Side-chain replacements in an antibody Fv designed against a RimI-like acetylase

The target was a bacterial ribosomal protein S18 acetylase RimI-like enzyme: METLRELLIEDYEQCMELWGNTEGMALSDADSKESIYRYLVRNPGMSFVATEGDRVIGTILCGHDGRRGYIYHVAVDTAYRGRAIGQKLAKAGLDKLREEGIAKCHIMVIEENEIGNYFWAKSGWSRRDGILLYSSNT

The starting Fv, numbered sequentially along its heavy (H:) and light (L:) chains, was: VH: QVQLVQSGAEVKKPGASVKVSCKASGYTFTNHNMHWVRQAPGQGLEWMGRIIPFAGITKYAPRLQDRVTMTRDTSTSTVYMELSSLRSEDTAVYYCARFNRNSDGEFYWGQGTTVTVSS VL: DVVMTQSPLSLPVTLGQPASISCKSSQSLQSSAGVNELNWFQQRPGQSPRRLIYEASNLDSGVPDRFSGSGSGTDFTLKISRVEAEDVGVYYCMQDYQYPFTFGQGTRLEIK

Here is the predicted structure of the unmutated complex.
């Protein structure tokens, strides 16, 4: 049985391996070891791994900006699908956001990602239409 | 349209080193892991190791870890495998392969690079 | 290391007849979720390998349905229901359960 625990920077290599094996996972300069460490320090105790023994089989990055929560990089090893691990990870993140006084959490899902969109809808998340995401480099 | 194009055949003497390249195209290079597999003439397949191109993190087969080095250049979307202290038993076809562990995702092979080690 | 043992190592078959290849692992390849982390590859003469089966029993895209995989834990089987001339080559099982990933020795399939 898997164990959920806090994601620590020592998990970085295994997280990178899992993310590199996950279809539809896009990595950017926000995913360098330094950037992930900074994220974890900014959002202590909010990100989780699922483990079986020493093997990381699931991840979630979770944090907030003081107004809304945000979740990134929900990934589950394909050999461990069908055990609701992604839902358990999302619940752990939502519970931490609630403890921080954050009442609403957002995720961004690639429109063509049918598996991801099905997962979030089935997990009780509400799709928001009519909102465009604009990005600019700083 | 994923392509893995490897460098050309090499002939080396025992004790030398060889560095084989594998240039990736048709996908986001840093989002997928890359593996190396070799096959000696008339023999089976041997997994040599893998590199996580985003972070440059490697894992090698224990039999080869003292002699193999895998690197990448993200600006050219290229991975490299270097094998040092070559022996005649290192004569083989060397393949790069992009695949996800335990996945229904697609499995891609390079065309192979023949390395011949002879005196 | 997980040792993968194939049998037979040489398999002469008459065209149109079935073929069966066994692969045994030195330890279970089954995850706690019941997924077997075992792959089958075909290598035709002079070519790079091609994956046929993933997770022990799932047919890869573009692979004819005369190929099938079965088994769990430590015992796995690749079957060809009716061998065709194009099936000549060497077949390998490979585990991706744990590092280092390892292959069986290969089974050479030939037409009698």
């Amino acid at each position: 049985m898997e164990t959920l625990r806090e994601l620590l920077i020592e998990d970085y290599e295994q997280c990178m391996e899992l993310w590199g094996n996950t279809e539809g996972m896009a990595l950017s300069d926000a995913d360098s070891k330094e950037s992930i460490y900074r994220y974890l320090v900014r959002n202590p105790g909010m990100s989780f791994v699922a483990t079986e023994g020493d093997r990381v089989i699931g991840t979630i990055l979770c944090g907030h900006d003081g107004r809304r929560g945000y979740i990134y990089h929900v990934a589950v090893d394909t050999a461990y699908r069908g055990r609701a691990i992604g839902q358990k990870l999302a619940k752990a993140g939502l519970d931490k956001l609630r403890e921080e006084g954050i009442a609403k959490c957002h995720i961004m899902v690639i429109e063509e990602n049918e598996i991801g969109n099905y997962f979030w809808a089935k997990s009780g998340w509400s799709r928001r239409d009519g909102i465009l995401l604009y990005s600019s480099n700083t | 349209q994923v392509q893995l194009v490897q460098s050309g055949a090499e002939v080396k003497k025992p004790g030398a080193s060889v560095k084989v390249s594998c240039k990736a195209s048709g996908y986001t290079f840093t989002n997928h892991n890359m593996h190396w597999v070799r096959q000696a003439p008339g023999q089976g397949l041997e997994w040599m190791g893998r590199i996580i191109p985003f972070a440059g993190i490697t894992k090698y087969a224990p039999r080869l870890q003292d002699r193999v080095t895998m690197t990448r250049d993200t600006s050219t979307s290229t991975v490299y495998m270097e094998l040092s202290s070559l022996r005649s038993e290192d004569t083989a076809v060397y393949y790069c392969a992009r695949f996800n562990r335990n996945s229904d995702g697609e499995f891609y092979w390079g065309q192979g690079t023949t390395v011949t080690v002879s005196s | 290391d997980v040792v993968m043992t194939q049998s037979p190592l040489s398999l002469p078959v008459t065209l149109g007849q079935p073929a069966s290849i066994s692969c045994k692992s030195s330890q279970s390849l089954q995850s706690s979720a019941g997924v077997n982390e075992l792959n089958w590859f075909q290598q035709r003469p002079g070519q790079s390998p091609r994956r046929l089966i993933y997770e022990a029993s799932n047919l890869d895209s573009g692979v004819p349905d005369r190929f099938s995989g079965s088994g769990s834990g430590t015992d796995f089987t690749l079957k060809i229901s009716r061998v065709e001339a194009e099936d000549v080559g060497v077949y390998y099982c490979m585990q991706d359960y744990q590092y280092p990933f390892t292959f069986g020795q290969g089974t050479r399939l030939e037409i009698k």

All structures and outcomes described here were predicted by computer, and none was checked by experiment.

The first trial put arginine in place of L:Tyr99 and underperformed the starting design, the initial baseline, in silico. The tyrosine had rested against target Glu17 and hydrogen-bonded to it. Arginine formed a salt bridge instead, but the packing disappeared, as did some heavy-chain hydrogen bonds to target Asn21. Charge pairing apparently did not make up for these losses.

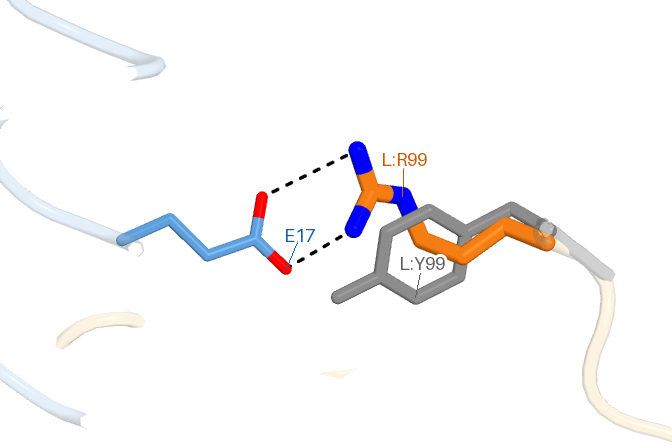
Arginine (orange, the new side chain) in place of L:Tyr99 (gray, the old), beside Glu17 of the target (blue). These views use one predicted model apiece and draw its polar contacts as dashes; the text counts only contacts that most of the models share.

Asparagine in place of L:Ser31 was predicted to be harmless in trial 2, but offered no gain. Like serine, it hydrogen-bonded to the backbone of target Ala79 and touched target Tyr80, which probably explained the similar result. Serine was retained.

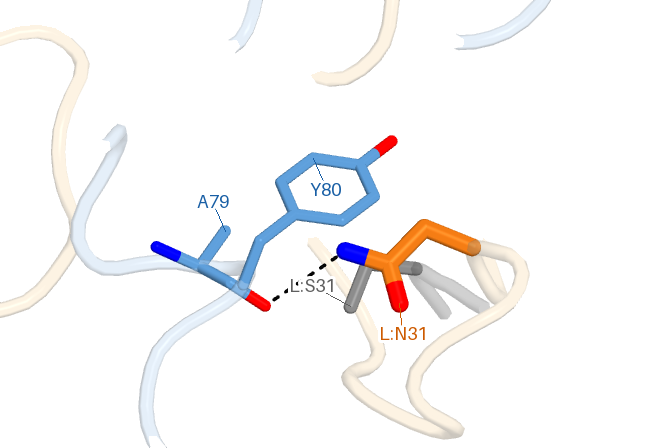
Asparagine in place of L:Ser31, with target Ala79 and Tyr80.

Trial 3 tried arginine in place of L:Ser31, and the predicted effect was neutral. Arginine gave up the bond to target Ala79 for a salt bridge with target Glu52 and a hydrogen bond to target Tyr80. It also brought its positive charge close to target Arg55, which may have offset those gains. The baseline stayed unchanged.

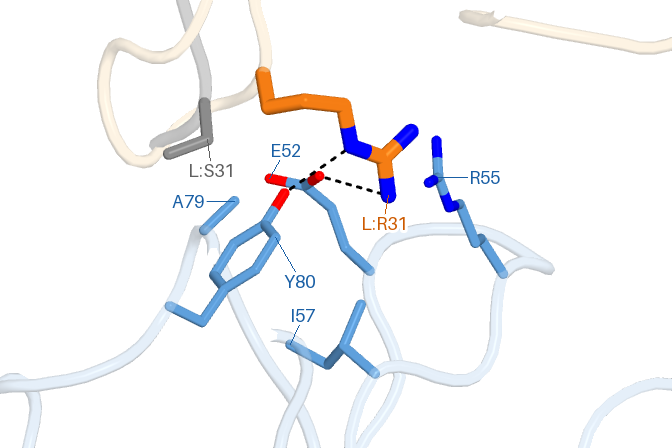
Arginine in place of L:Ser31, with target Glu52, Arg55, Ala79 and Tyr80.

Trial 4 combined leucine in place of L:Val35 with tyrosine in place of L:Glu37, a pair predicted to be very harmful. Leucine extended the contact with target Ala79 to Tyr80, while tyrosine exchanged a salt bridge with target Arg55 for a hydrogen bond. Lost charge or added bulk could have been responsible, but neither replacement was tested alone. Both were dropped.

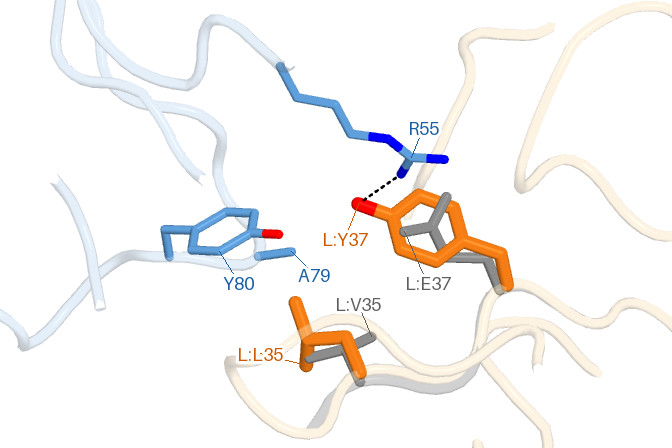
Leucine in place of L:Val35 and tyrosine in place of L:Glu37, with target Arg55, Ala79 and Tyr80 and the old binder overlaid on the new pose.

With tryptophan in place of L:Tyr97, trial 5 outperformed the baseline in silico. The backbone hydrogen bond to target Arg55 survived, and the larger ring now lay against target Arg55 and Tyr80. An indole offers a broad face to both arginine and aromatic side chains, a plausible source of the gain. Elsewhere, L:Glu55 acquired a salt bridge with target Arg81. This design became the baseline.

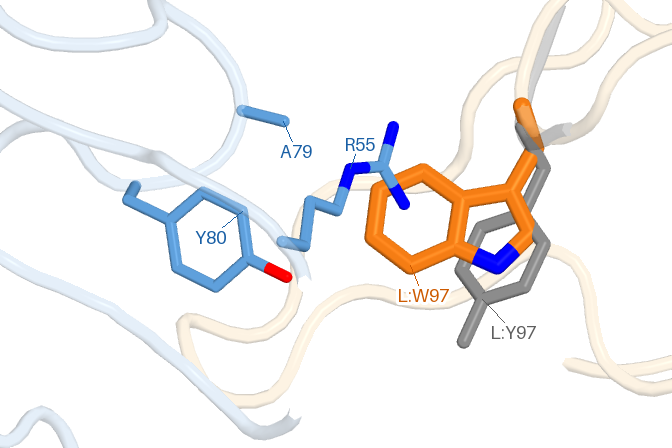
Tryptophan in place of L:Tyr97, with target Arg55, Ala79 and Tyr80.

In trial 6, phenylalanine in place of L:Ser31 had a strongly negative predicted effect and was discarded. The complex could not be modelled reliably, so no new contacts could be assigned. Size alone seemed an unlikely cause, since arginine had been tolerated. The rigid ring may have fitted poorly now that L:Trp97 was present, and it lacked the hydrogen-bonding groups of serine, asparagine and arginine.

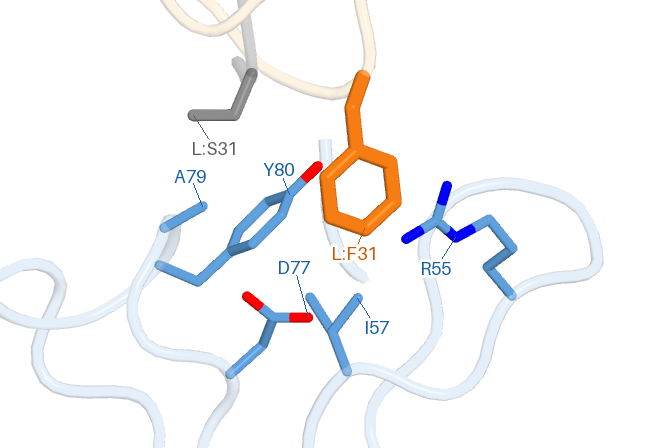
Phenylalanine in place of L:Ser31, with target Arg55, Asp77, Ala79 and Tyr80.

Tryptophan in place of H:Arg101 performed about as well as the baseline in silico in trial 7. The salt bridge to target Glu17 became a hydrogen bond, the like-charge approach to target Arg55 vanished, and the ring settled against target Glu17, Leu18, Asn21 and Asp77. Meanwhile, H:Asn33 lost its hydrogen bond to target Asn21. Gains and losses seemed to cancel, and the baseline kept its arginine.

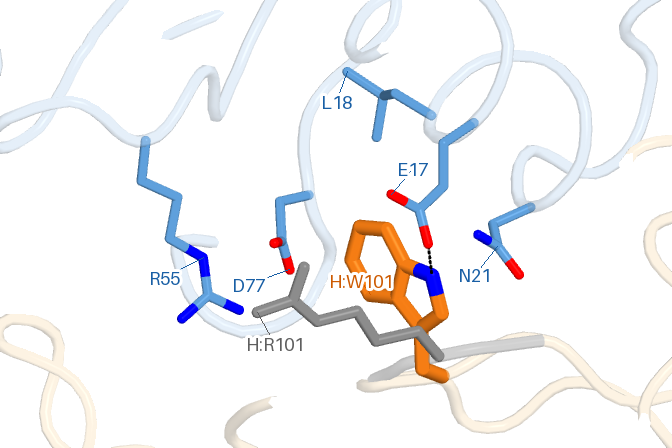
Tryptophan in place of H:Arg101, with target Glu17, Leu18, Asn21, Arg55 and Asp77.

Trial 8 introduced lysine in place of H:Ile57, which was predicted to be very harmful. Isoleucine had covered Tyr12, Glu13 and Met16 on a target helix. Of these, lysine touched only Glu13, and its charge came near target Lys33. Lost nonpolar contact and repulsion probably both contributed, and isoleucine stayed.

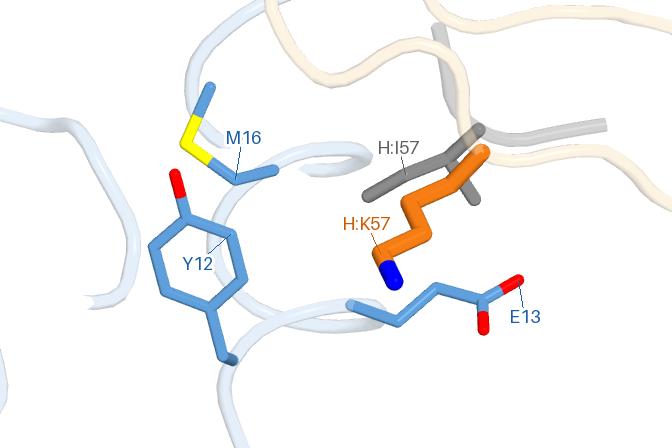
Lysine in place of H:Ile57, with target Tyr12, Glu13 and Met16.

Arginine in place of H:Phe54 and glycine in place of L:Ser32 came together in trial 9, which underperformed badly in silico. Phenylalanine had nestled among target Met16, Leu27, Ser28 and Asp31, while serine had hydrogen-bonded to target Glu52 and Arg83. The variant gave no trustworthy model of the complex, and either loss might have mattered. Neither replacement was kept.

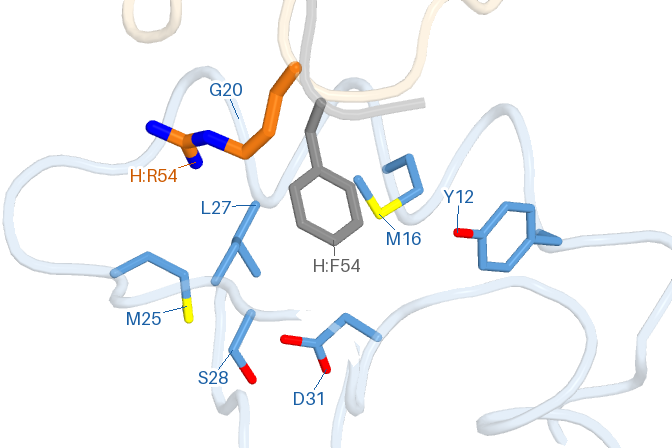
Arginine in place of H:Phe54, with target residues including Met16, Leu27, Ser28 and Asp31.

For arginine in place of H:Ile57, in trial 10, the predicted effect was strongly negative, and the baseline stood. The position of the Fv on the target was too uncertain for contacts to be read. Together with the lysine result, this suggested that the patch around target Tyr12 and Met16 was poorly suited to a long, positively charged side chain.

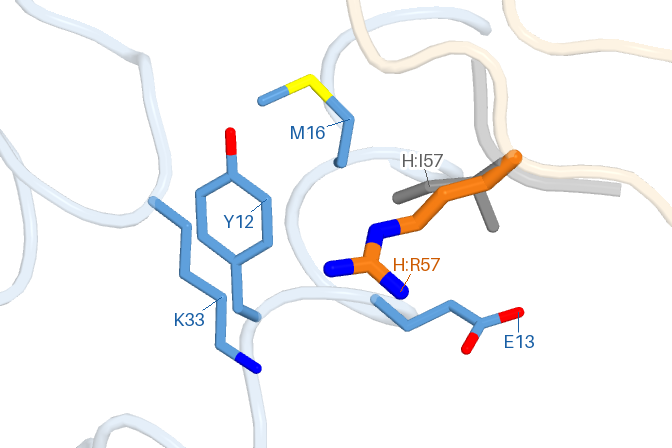
Arginine in place of H:Ile57, with target Tyr12, Glu13, Met16 and Lys33.

Trial 11 paired leucine in place of H:Asn33 with tryptophan in place of H:Arg101, and the combination was predicted to be helpful. Leucine traded a hydrogen bond to target Asn21 for contact with target Gly20, where the absence of a side chain leaves the helix surface accessible. Tryptophan again hydrogen-bonded to target Glu17, lay against target Asn21 and Asp77, and removed the positive charge near target Arg55. Because tryptophan alone had been neutral on the same baseline, the gain appeared to require leucine, acting either independently or with the ring. Both entered the baseline.

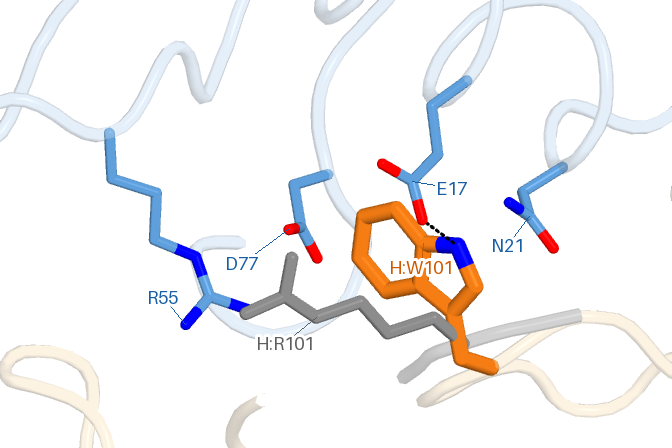
Tryptophan in place of H:Arg101, with target Glu17, Asn21, Arg55 and Asp77.

Serine in place of H:Thr30 and leucine in place of H:Ile52 made up trial 12, which underperformed by a wide margin in silico and was set aside. Threonine had only grazed target Leu27, and serine made no lasting contact. Leucine kept isoleucine's contact with target Met16 but not with Glu17, and H:Leu33 came away from target Gly20. Altered branching may have disturbed the fit along the helix, although the two replacements could not be judged separately.

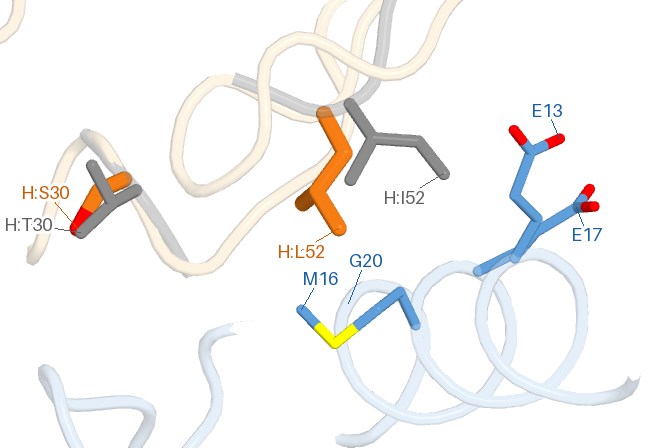
Serine in place of H:Thr30 and leucine in place of H:Ile52, with target Glu13, Met16, Glu17 and Gly20.

Trial 13 put serine in place of H:Asn102 and phenylalanine in place of L:Glu37, with a negative predicted effect. Asparagine had hydrogen-bonded to target Asp77 and Thr78 and touched Ala79, whereas the shorter serine scarcely reached Thr78. Phenylalanine kept glutamate's contact with target Ala79 and added Arg55, but L:Trp97 lost touch with target Tyr80. The new packing apparently did not repay the losses, and the pair was rejected.

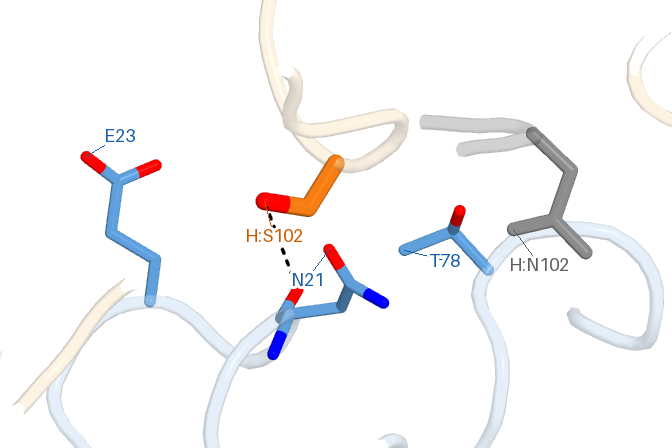
Serine in place of H:Asn102, with target Asn21, Glu23 and Thr78 and the old binder overlaid on the new pose.

Glutamine in place of L:Ala33 was predicted to be harmful in trial 14. Both side chains touched target Tyr80 and Arg83, so the contacts did not explain the difference. Alanine remained in the baseline.

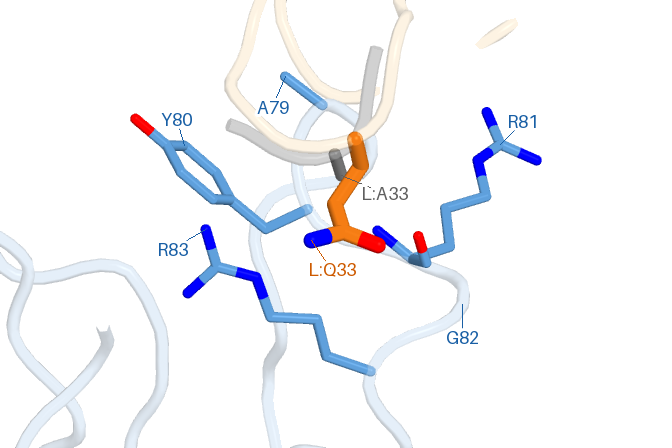
Glutamine in place of L:Ala33, with the target loop from Ala79 to Arg83.

In trial 15, glutamine in place of H:Ile52 together with arginine in place of H:Asn102 underperformed in silico. Glutamine touched target Met16 but lost Glu17, as leucine had. Arginine exchanged the side-chain hydrogen bonds to target Asp77 and Thr78 for a salt bridge and packing with Asp77, while approaching the like charge of target Arg55. Either the reduced helix contact or that repulsion could have been costly. Neither replacement was adopted.

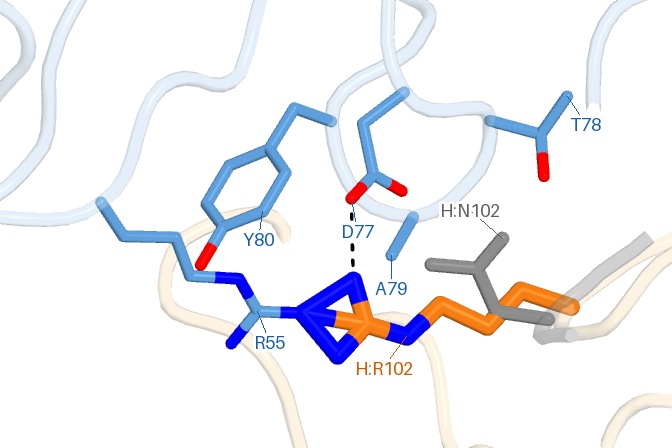
Arginine in place of H:Asn102, with target Arg55 and Asp77 through Tyr80.

Trial 16 used glycine in place of both H:Asp104 and L:Ala33, and the predicted effect was positive. Neither H:Asp104 nor its successor contacted the target persistently. L:Gly33 gave up alanine's packing against target Tyr80 and Arg83, merely brushing Ala79 and Arg83. Elsewhere, H:Ile57 picked up target Met16 and L:Trp97 picked up target Ala79. Glycine may have let the loops settle differently, but the contacts gave no clear explanation, and neither replacement could be credited alone. Both were carried forward.

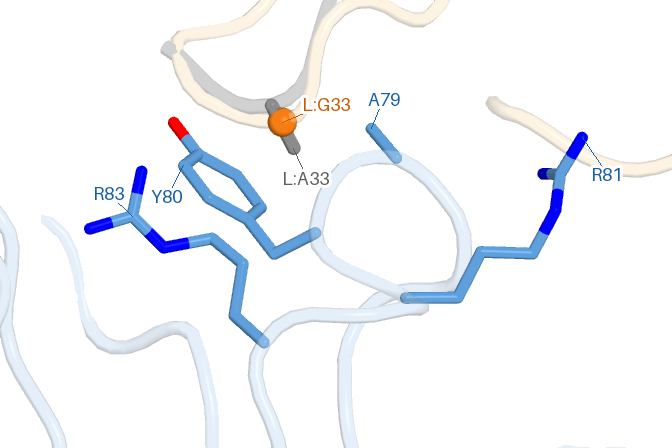
Glycine in place of L:Ala33, with target Ala79, Tyr80, Arg81 and Arg83.

Histidine in place of H:Phe99 and threonine in place of L:Trp97, combined in trial 17, were predicted to be very harmful. Histidine, like phenylalanine, only skimmed target Asn21. Threonine lost tryptophan's contacts with target Arg55, Ala79 and Tyr80, including the backbone hydrogen bond to Arg55. That loss seemed the likelier cause, although histidine could also have disturbed the heavy-chain loop. The baseline was retained.

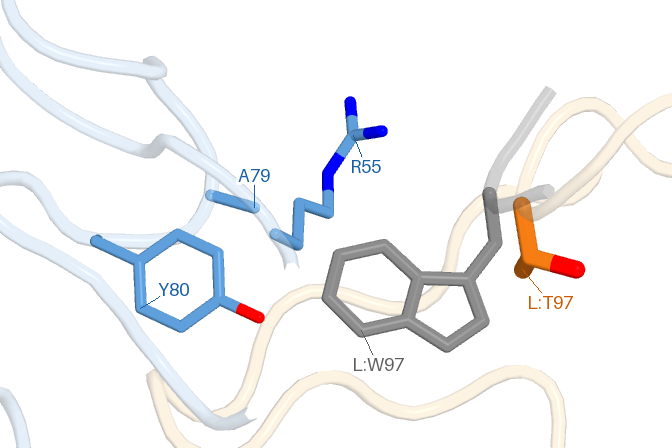
Threonine in place of L:Trp97, with target Arg55, Ala79 and Tyr80.

The best design was therefore that of trial 16, which carried H:Leu33, H:Trp101, H:Gly104, L:Gly33 and L:Trp97. It far outperformed the starting Fv in silico, and its interface was modelled with confidence.

Its sequence was: VH: QVQLVQSGAEVKKPGASVKVSCKASGYTFTNHLMHWVRQAPGQGLEWMGRIIPFAGITKYAPRLQDRVTMTRDTSTSTVYMELSSLRSEDTAVYYCARFNWNSGGEFYWGQGTTVTVSS VL: DVVMTQSPLSLPVTLGQPASISCKSSQSLQSSGGVNELNWFQQRPGQSPRRLIYEASNLDSGVPDRFSGSGSGTDFTLKISRVEAEDVGVYYCMQDWQYPFTFGQGTRLEIK

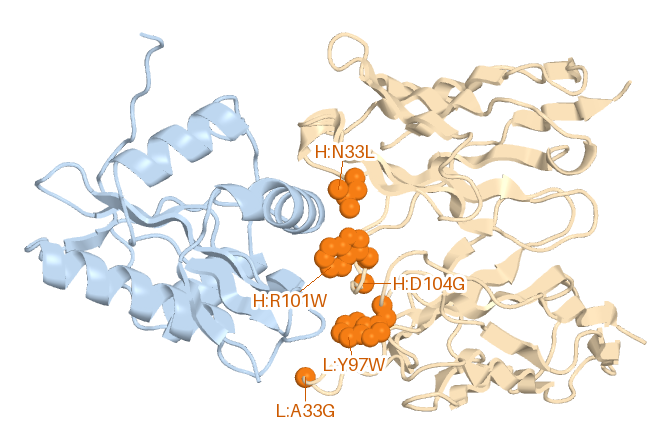
The whole final complex, with the target in pale blue, the binder in pale orange and the side chains that differ from the start as orange spheres.

Taken together, the predictions favored a binder that engaged two regions of the target. Along the helical stretch from Tyr12 to Asn21 and the loop after it, they favored nonpolar side chains: isoleucine at H:52 and H:57, phenylalanine at H:54, and leucine at H:33 accompanied by tryptophan at H:101. Target Glu17 was met by a salt bridge from H:Arg50 and hydrogen bonds from L:Tyr99 and H:Trp101.

Around target Arg55 and the loop from Asp77 to Arg83, they favored a broad aromatic ring at L:97, supported by hydrogen-bonding side chains at H:102, L:31 and L:32. A small residue suited L:33, although glycine there was tested only alongside glycine at H:104.

The predictions argued against positive charge at H:57, arginine at L:99, phenylalanine at L:31 and glutamine at L:33. Less certainly, since the evidence came from paired replacements, they also argued against aromatic rings at L:37 and against giving up H:Ile52, H:Phe54 or H:Asn102. No design with a newly introduced arginine or lysine outperformed its baseline in silico, even when that residue formed a salt bridge.